Biochemist: How does the starting nanobody sit on our target, a TIGR02254-family HAD hydrolase from Solobacterium?

Target: MIKTILWDIDGTILDFHSSAENSLKNTFKKFGYGEITDELLHMYEGINDVYWRKLEKGEITKEKLLVERFVEFFRKIGIENARAKEFNQAYLNGLLDTIVFMPEAYETVKKLHLKYKQYIVTNGVKQLQHKKISKAKIEEFFDDIFISDEIGYEKPQIEFFNHVFDRIEPQNRDEVIIIGDSLTSDIAGGIRAGIHTCWYHPSNEENHSDIKPECTVTSHLAFQELLKQL

Starting nanobody: QLQLVESGGGLVQAGGSMRLSCAASGTGTILIMGWHRQAPGKQRELVARITGTNTEYDDSVKGRFTISRDNTKNTVYLQMNSLKVEDTAVYYCAAVNRVRPGGEINVTEYWGQGTQVTVSS

Predicted complex (target, then binder):
């Protein structure tokens, strides 16, 4: 029987895509770099995904990732003498301007708080993640918050999960489920940690990887129903 | 795969009644069926939901709308009485369906195409 839920935040509880799009558009305008089209947004998202995958594999530091993604993006779109470090700082601050929940996410974490121990597990920047969670007004629904930047390891690395379990001390790992939108971070990490896994994919995209989640859901309502089946 | 087909929408005068139907077809076990609506310029919002014999209603429709499900046909109905102009919206059928392919548990929410309900004063 599930007693503990580990929650990813960006892309699972919070609509990171909307926040990222808004911040990129506004920061481009602030720096005088022009307008973000859908084509440029897609290009940035592709570059960003590659860098975060490198971080998951331990091939780059977070500090380098945060700036180098913009160095590469600006080079590809022809912005010379771009101030990537300053741009990144403004971009990260801008993510706080648009805090939008995934559909039914707030109601779900609030409702499940009454029945389950709940924890946030996130690969992110320390100050940014704390501010996002505070602005979303969801801290009270979680028993603790685990941020990779504070721990020194990233999902899916087993060291991240070892730290989490040293703190929460579940009686049995079979009582723990992780829910997240990232196969390579959340699901791979959960498999390595020997806990139940639930892949949240609201666009109902096909799994093209060798990573096999135990459970899949396309909505928070579906997740609530899944928990009744476990 | 599950498919949902709505019917029964249209134009009605305020104070009138209308019945929406939604038939589900496909594989799996349907855990929840329900209705949502989206008025122009607004977000899609829950109207009514049925889980087994339990029903849930938005406060704005309590006492006026009734959700029911045919146990034999995988069909959900929304009986709408005492209609108001503010009930004007596109009404979407939704279902939560479970399948177990190869030991994996997939729980998926499906949506119909929607049916317009217009309440004139």
């Amino acid at each position: 029987m599930i007693k503990t839920i580990l929650w990813d935040i960006d892309g699972t509880i919070l609509d990171f895509h909307s926040s990222a799009e808004n911040s990129l558009k506004n920061t481009f305008k602030k720096f005088g770099y022009g307008e973000i089209t859908d084509e440029l947004l897609h290009m940035y998202e592709g570059i960003n995904d590659v860098y975060w995958r490198k971080l998951e594999k331990g091939e780059i530091t977070k500090e380098k990732l945060l700036v180098e993604r913009f160095v590469e993006f600006f080079r590809k779109i022809g912005i010379e003498n771009a101030r990537a470090k300053e741009f990144n700082q403004a971009y990260l601050n801008g993510l706080l301007d648009t805090i939008v929940f995934m559909p039914e996410a707030y109601e779900t974490v609030k409702k499940l708080h009454l029945k389950y121990k709940q924890y946030i597990v996130t690969n992110g920047v320390k100050q940014l993640q704390h501010k996002k969670i505070s602005k979303a007004k969801i801290e009270e629904f979680f028993d603790d918050i685990f941020i990779s930047d504070e721990i020194g390891y990233e999902k899916p690395q087993i060291e991240f999960f070892n730290h989490v379990f040293d703190r929460i001390e579940p009686q049995n790992r079979d009582e723990v489920i992780i829910i997240g939108d990232s196969l390579t971070s959340d699901i791979a990490g959960g498999i390595r940690a020997g806990i139940h896994t639930c892949w949240y994919h609201p666009s109902n995209e096909e799994n093209h990887s060798d990573i096999k989640p135990e459970c899949t859901v396309t909505s928070h309502l579906a997740f609530q129903e899944l928990l009744k089946q476990l | 795969q599950l498919q949902l087909v709505e019917s029964g929408g249209g134009l009605v005068q305020a104070g009138g009644s209308m019945r929406l139907s939604c038939a589900a077809s496909g594989t799996g076990t349907i855990l929840i069926m329900g209705w949502h609506r989206q008025a122009p310029g607004k977000q899609r919002e829950l109207v009514a939901r049925i889980t087994g014999t339990n029903t849930e209603y938005d406060d704005s429709v309590k006492g006026r709308f009734t959700i029911s499900r045919d146990n034999t046909k995988n069909t959900v109905y929304l009986q709408m009485n005492s209609l108001k102009v503010e009930d004007t919206a596109v009404y979407y059928c939704a279902a939560v369906n479970r399948v177990r392919p190869g030991g994996e548990i997939n729980v998926t929410e499906y949506w119909g195409q929607g049916t317009q309900v217009t309440v004139s004063s």

Structural biologist: The structures and outcomes here are all computed, with no binder made or measured. Numbering is sequential along each chain, not an antibody scheme, and residues above 200 are the target's.

CDR3 runs alongside a target strand, with I105, V107 and E109 making backbone hydrogen bonds to E214, T216 and T218. The binder's I32, V96, I105 and V107 cover a helix bearing L221, A222, E225 and L226. Its R98 hydrogen-bonds to Q229, and its R49 forms a salt bridge with the target's E104.

Biochemist: Taking each step against the running best, does V96Y improve recognition?

Structural biologist: No, predicted recognition worsens sharply. Valine rests against L221, A222 and E225, whereas the tyrosine variant cannot be placed reliably. The ring is probably too large for that space.

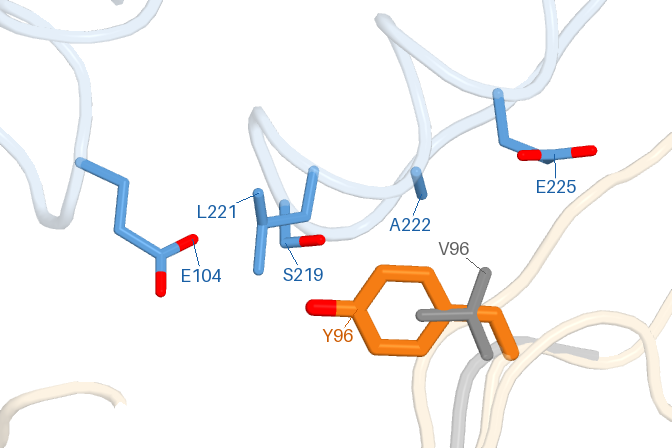
V96Y near target L221, A222 and E225, with the old side chain gray, the new one orange and target residues blue. Each close-up shows one of several predicted models, with close polar atoms joined by dashes; a bond that most other predictions lack is treated as absent in the text.

Biochemist: Is V107I a better binder, a worse one, or equivalent?

Structural biologist: A better one, by prediction, and it becomes the running best. Isoleucine keeps the backbone bonds to T216 and T218 and the contacts with A222 and L226. It also reaches E225, which V96 gives up. The extra methyl group may fill the space against the helix better.

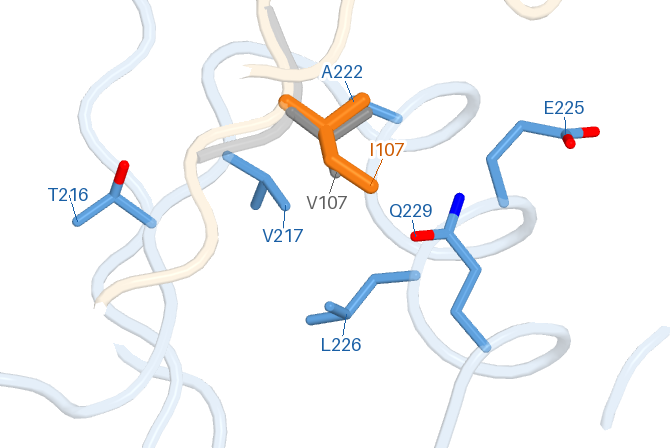
V107I with target T216, A222, E225 and L226.

Biochemist: Should R49K/I105E enhance or reduce affinity?

Structural biologist: It is expected to reduce it greatly. R49 touched L221 and I105 lay against C215 and L226, but now no dependable pose emerges. A carboxylate on that nonpolar patch is a plausible cause, though the two substitutions aren't separated.

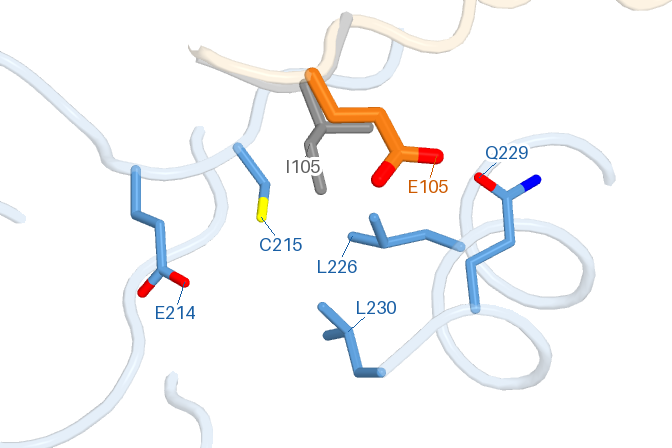
I105E laid onto the earlier design's pose, beside target C215 and L226.

Biochemist: Does I32L/N106Y improve recognition?

Structural biologist: No, modelled recognition is about the same, so neither is kept. Leucine meets L221 and E225 just as isoleucine did. Y106 still touches T216 but trades asparagine's hydrogen bond there for one to N204, perhaps an even exchange.

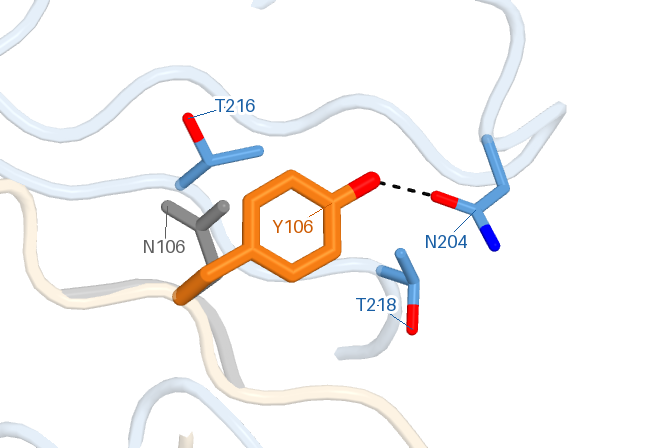
N106Y with target N204, T216 and T218.

Biochemist: How would you rate E104R, at the binder's own E104?

Structural biologist: A better predicted binder, and we carry it forward. Glutamate only grazed P213, E214 and T216. Arginine hydrogen-bonds to the backbone of K212 and P213 and lies against K212 and E214. Removing a negative charge near E214 may also help.

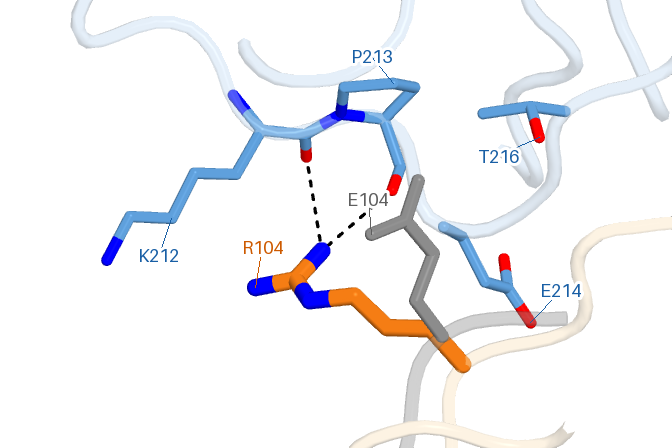
Binder E104R with target K212, P213 and E214.

Biochemist: What is expected of V96T/N106G?

Structural biologist: Much lower predicted affinity. V96 touched L221 and A222, and N106 hydrogen-bonded to T216, but the variant has no trustworthy placement. Threonine brings a hydroxyl to a nonpolar spot and glycine may loosen the paired strand, so either could be responsible.

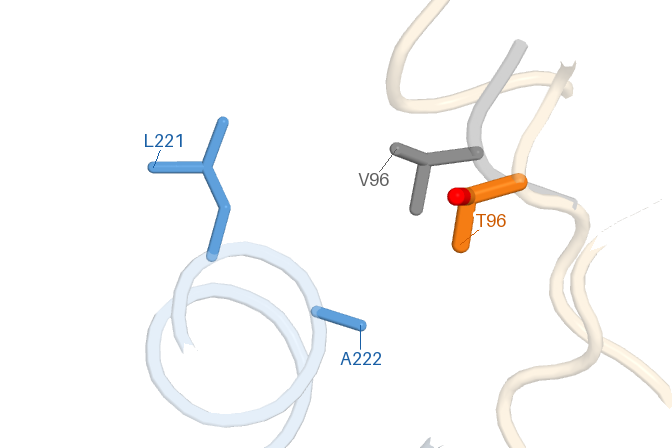
V96T beside target L221 and A222.

Biochemist: Is the target recognized better with I105D?

Structural biologist: No, the prediction is far worse. Isoleucine paired its backbone with E214 and T216 and covered L226, while aspartate yields no convincing complex. This single substitution suggests that the site rejects negative charge, which is costly to take out of water.

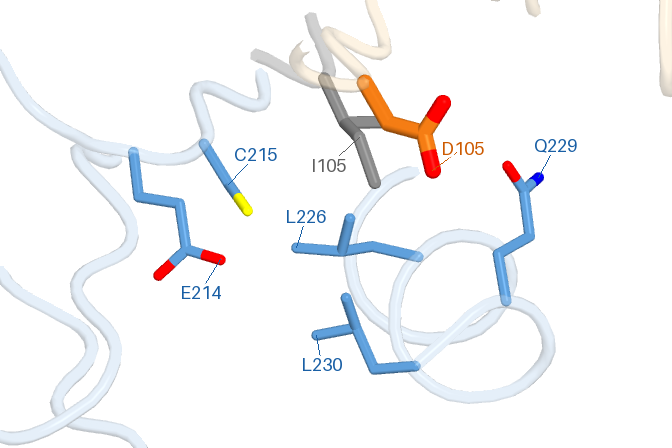
I105D laid onto the earlier design's pose, near target E214, C215 and L226.

Biochemist: Is R100Q/R104Y better, worse or equivalent?

Structural biologist: Equivalent as computed, so both arginines stay. R100 only brushed Q229, and glutamine finds no lasting partner. Y104 loses the hydrogen bonds to K212 and P213 but leans on P213 and E214. Those bonds may therefore be replaceable, and shedding the glutamate may have been what mattered earlier.

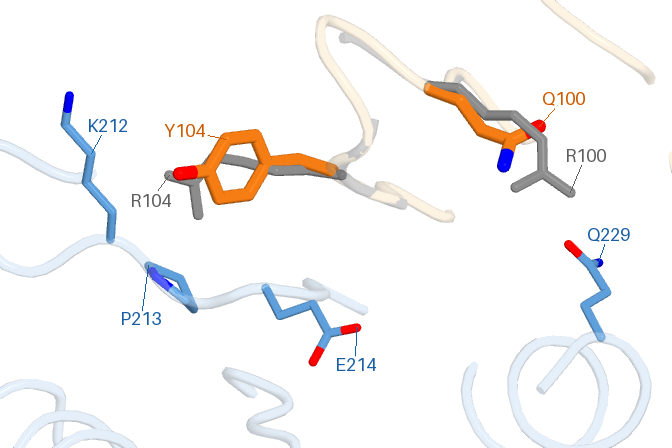
R100Q/R104Y with target K212, P213, E214 and Q229.

Biochemist: Would V96I/I105W raise or lower affinity?

Structural biologist: It is expected to lower it. I96 keeps valine's contacts with L221 and A222. W105 retains the backbone pairing and spreads beyond L226 to C215, Q229 and L230, but N106 loses T216 and I107 loses E225. Added bulk at either position may displace its neighbours.

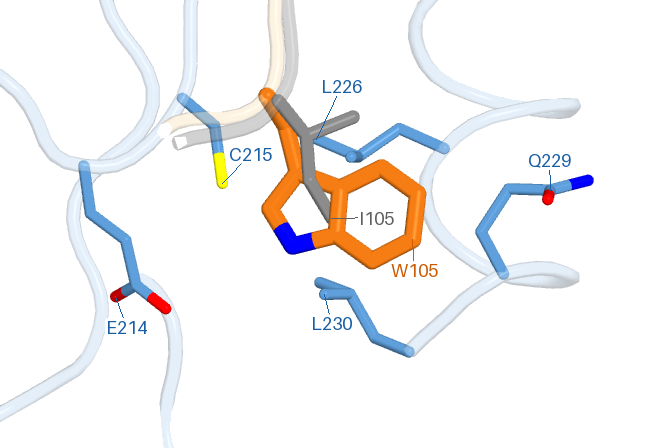
I105W with target C215, L226, Q229 and L230.

Biochemist: Does R98E/N106Y give improved recognition?

Structural biologist: Yes, predicted recognition improves, and both join the running best. E98 keeps a hydrogen bond to Q229 without arginine's packing, Y106 touches T216 without asparagine's hydrogen bond, and I105 regains C215. These contacts don't readily explain the gain, and neither substitution is seen alone.

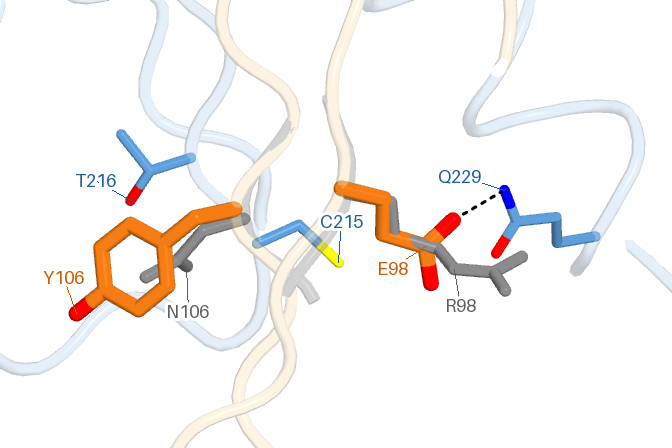
R98E/N106Y with target C215, T216 and Q229.

Biochemist: How does I105F/I107N compare?

Structural biologist: It is modelled as a far worse binder. Both isoleucines paired with the strand and touched L226, and without them the pose is uncertain. Asparagine may be too polar for the surface at A222 and L226, or phenylalanine too bulky beside C215.

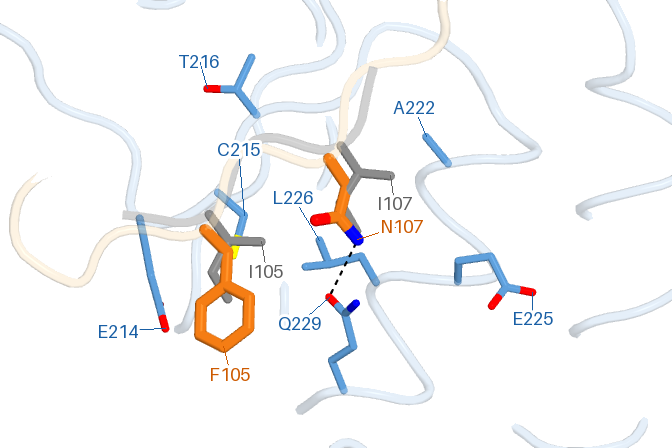
I105F/I107N with target C215, A222, E225 and L226.

Biochemist: Should R100K enhance affinity or reduce it?

Structural biologist: It is expected to do neither, so arginine stays. In the running best, R100 now hydrogen-bonds to Q229, and lysine, another long, positive donor, does the same.

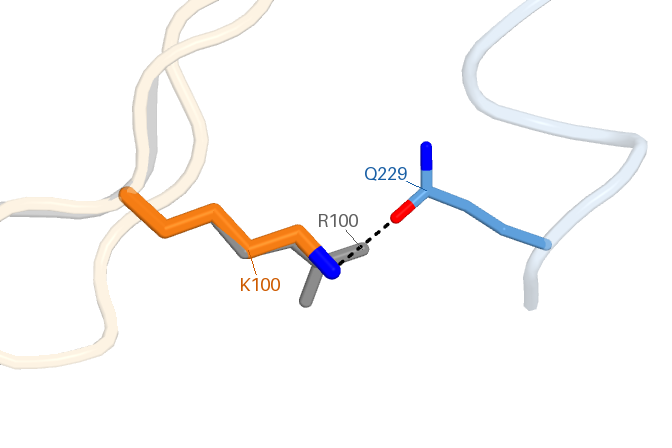
R100K beside target Q229.

Biochemist: Does recognition improve with R104L/I105W?

Structural biologist: No, it is predicted to worsen. Leucine touches E214 but cannot make arginine's bonds to K212 and P213. Tryptophan again reaches Q229 and L230, while R100 loses its bond to Q229. Both tryptophan variants fare worse, which suggests crowding, although each carries a second substitution.

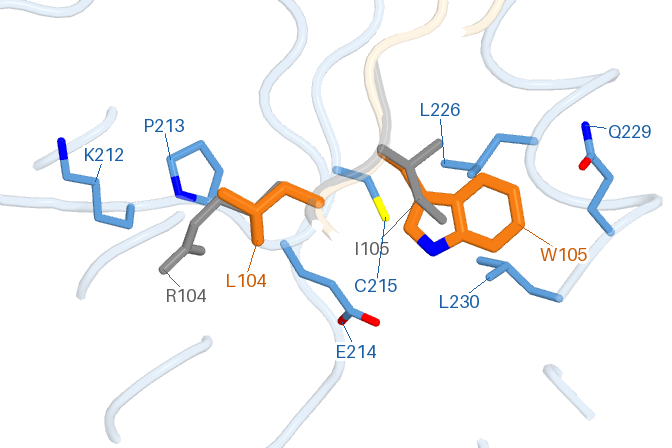
R104L/I105W with target K212, P213, E214, Q229 and L230.

Biochemist: What is the verdict on R100P?

Structural biologist: A far worse predicted binder. The hydrogen bond to Q229 goes and nothing replaces it. Glutamine also lacked contacts here yet was tolerated in an earlier pair, so proline's constrained backbone may be distorting CDR3.

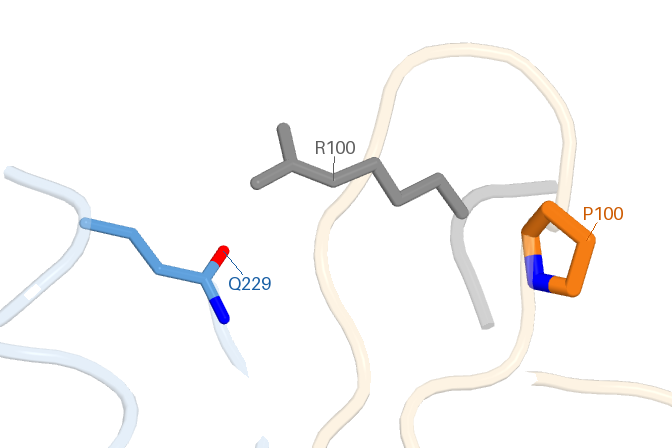
R100P near target Q229.

Biochemist: Is T51E expected to be enhancing or reducing?

Structural biologist: Expected to be enhancing, and it is kept. Threonine, in CDR2, hardly reached E225 or K228. The longer glutamate forms a salt bridge with K228, which apparently outweighs repulsion from nearby E225.

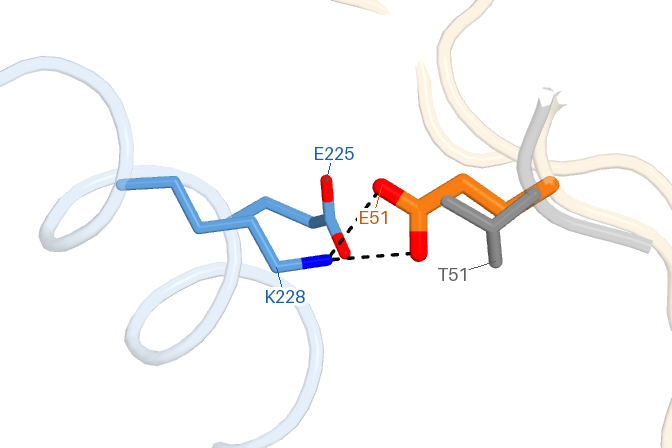
T51E with target E225 and K228.

Biochemist: Does I105N improve recognition?

Structural biologist: No, computed recognition worsens, so isoleucine stays. Asparagine preserves the backbone pairing and the contacts with C215 and L226, and even adds a hydrogen bond to Q229. That bond probably cannot repay the cost of putting a polar amide on a nonpolar surface.

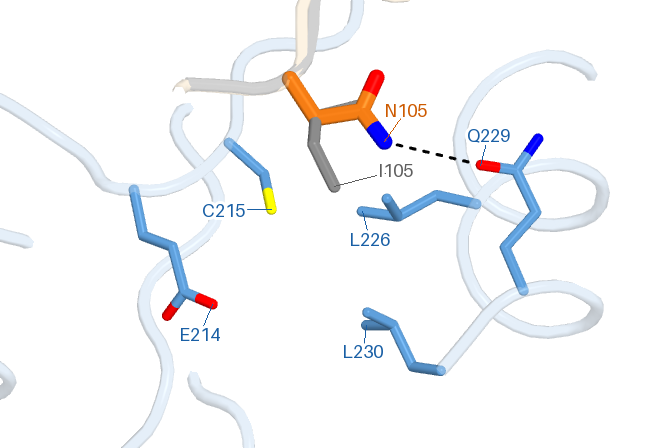
I105N with target C215, L226 and Q229.

Biochemist: Which design ranks highest overall?

Structural biologist: The one carrying T51E/R98E/E104R/N106Y/V107I. It is predicted to bind far better than the start, and its interface is modelled with confidence.

Final nanobody: QLQLVESGGGLVQAGGSMRLSCAASGTGTILIMGWHRQAPGKQRELVARIEGTNTEYDDSVKGRFTISRDNTKNTVYLQMNSLKVEDTAVYYCAAVNEVRPGGRIYITEYWGQGTQVTVSS

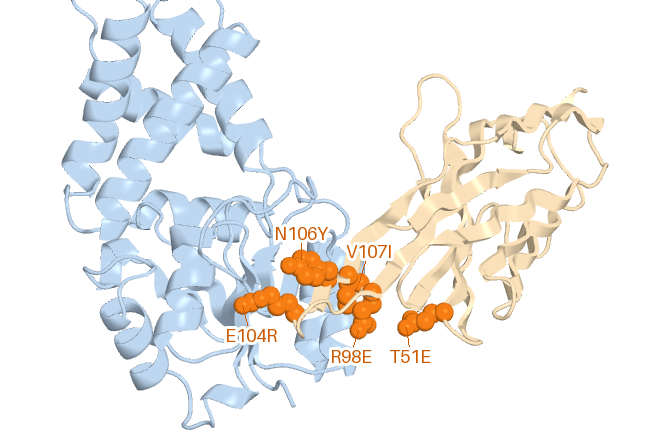
The final complex, with the target pale blue, the binder pale orange and side chains that differ from the start as orange spheres.

Biochemist: So what does this target want from a binder?

Structural biologist: The predictions favor a CDR3 whose backbone pairs with E214, T216 and T218 while medium-sized aliphatic side chains cover the helix: isoleucine at 105 and 107, and valine at 96. Around that core, they favor glutamate at 51 facing K228 and arginine over glutamate at binder position 104, where tyrosine may also serve. E98 and Y106 are favored as a pair, and either arginine or lysine suits 100.

They argue against tyrosine at 96, aspartate or asparagine at 105, and proline at 100. Less directly, paired substitutions warn against large aromatics at 105 and polar side chains at 96 or 107. In this core, matching size and polarity appears to matter more than adding contacts.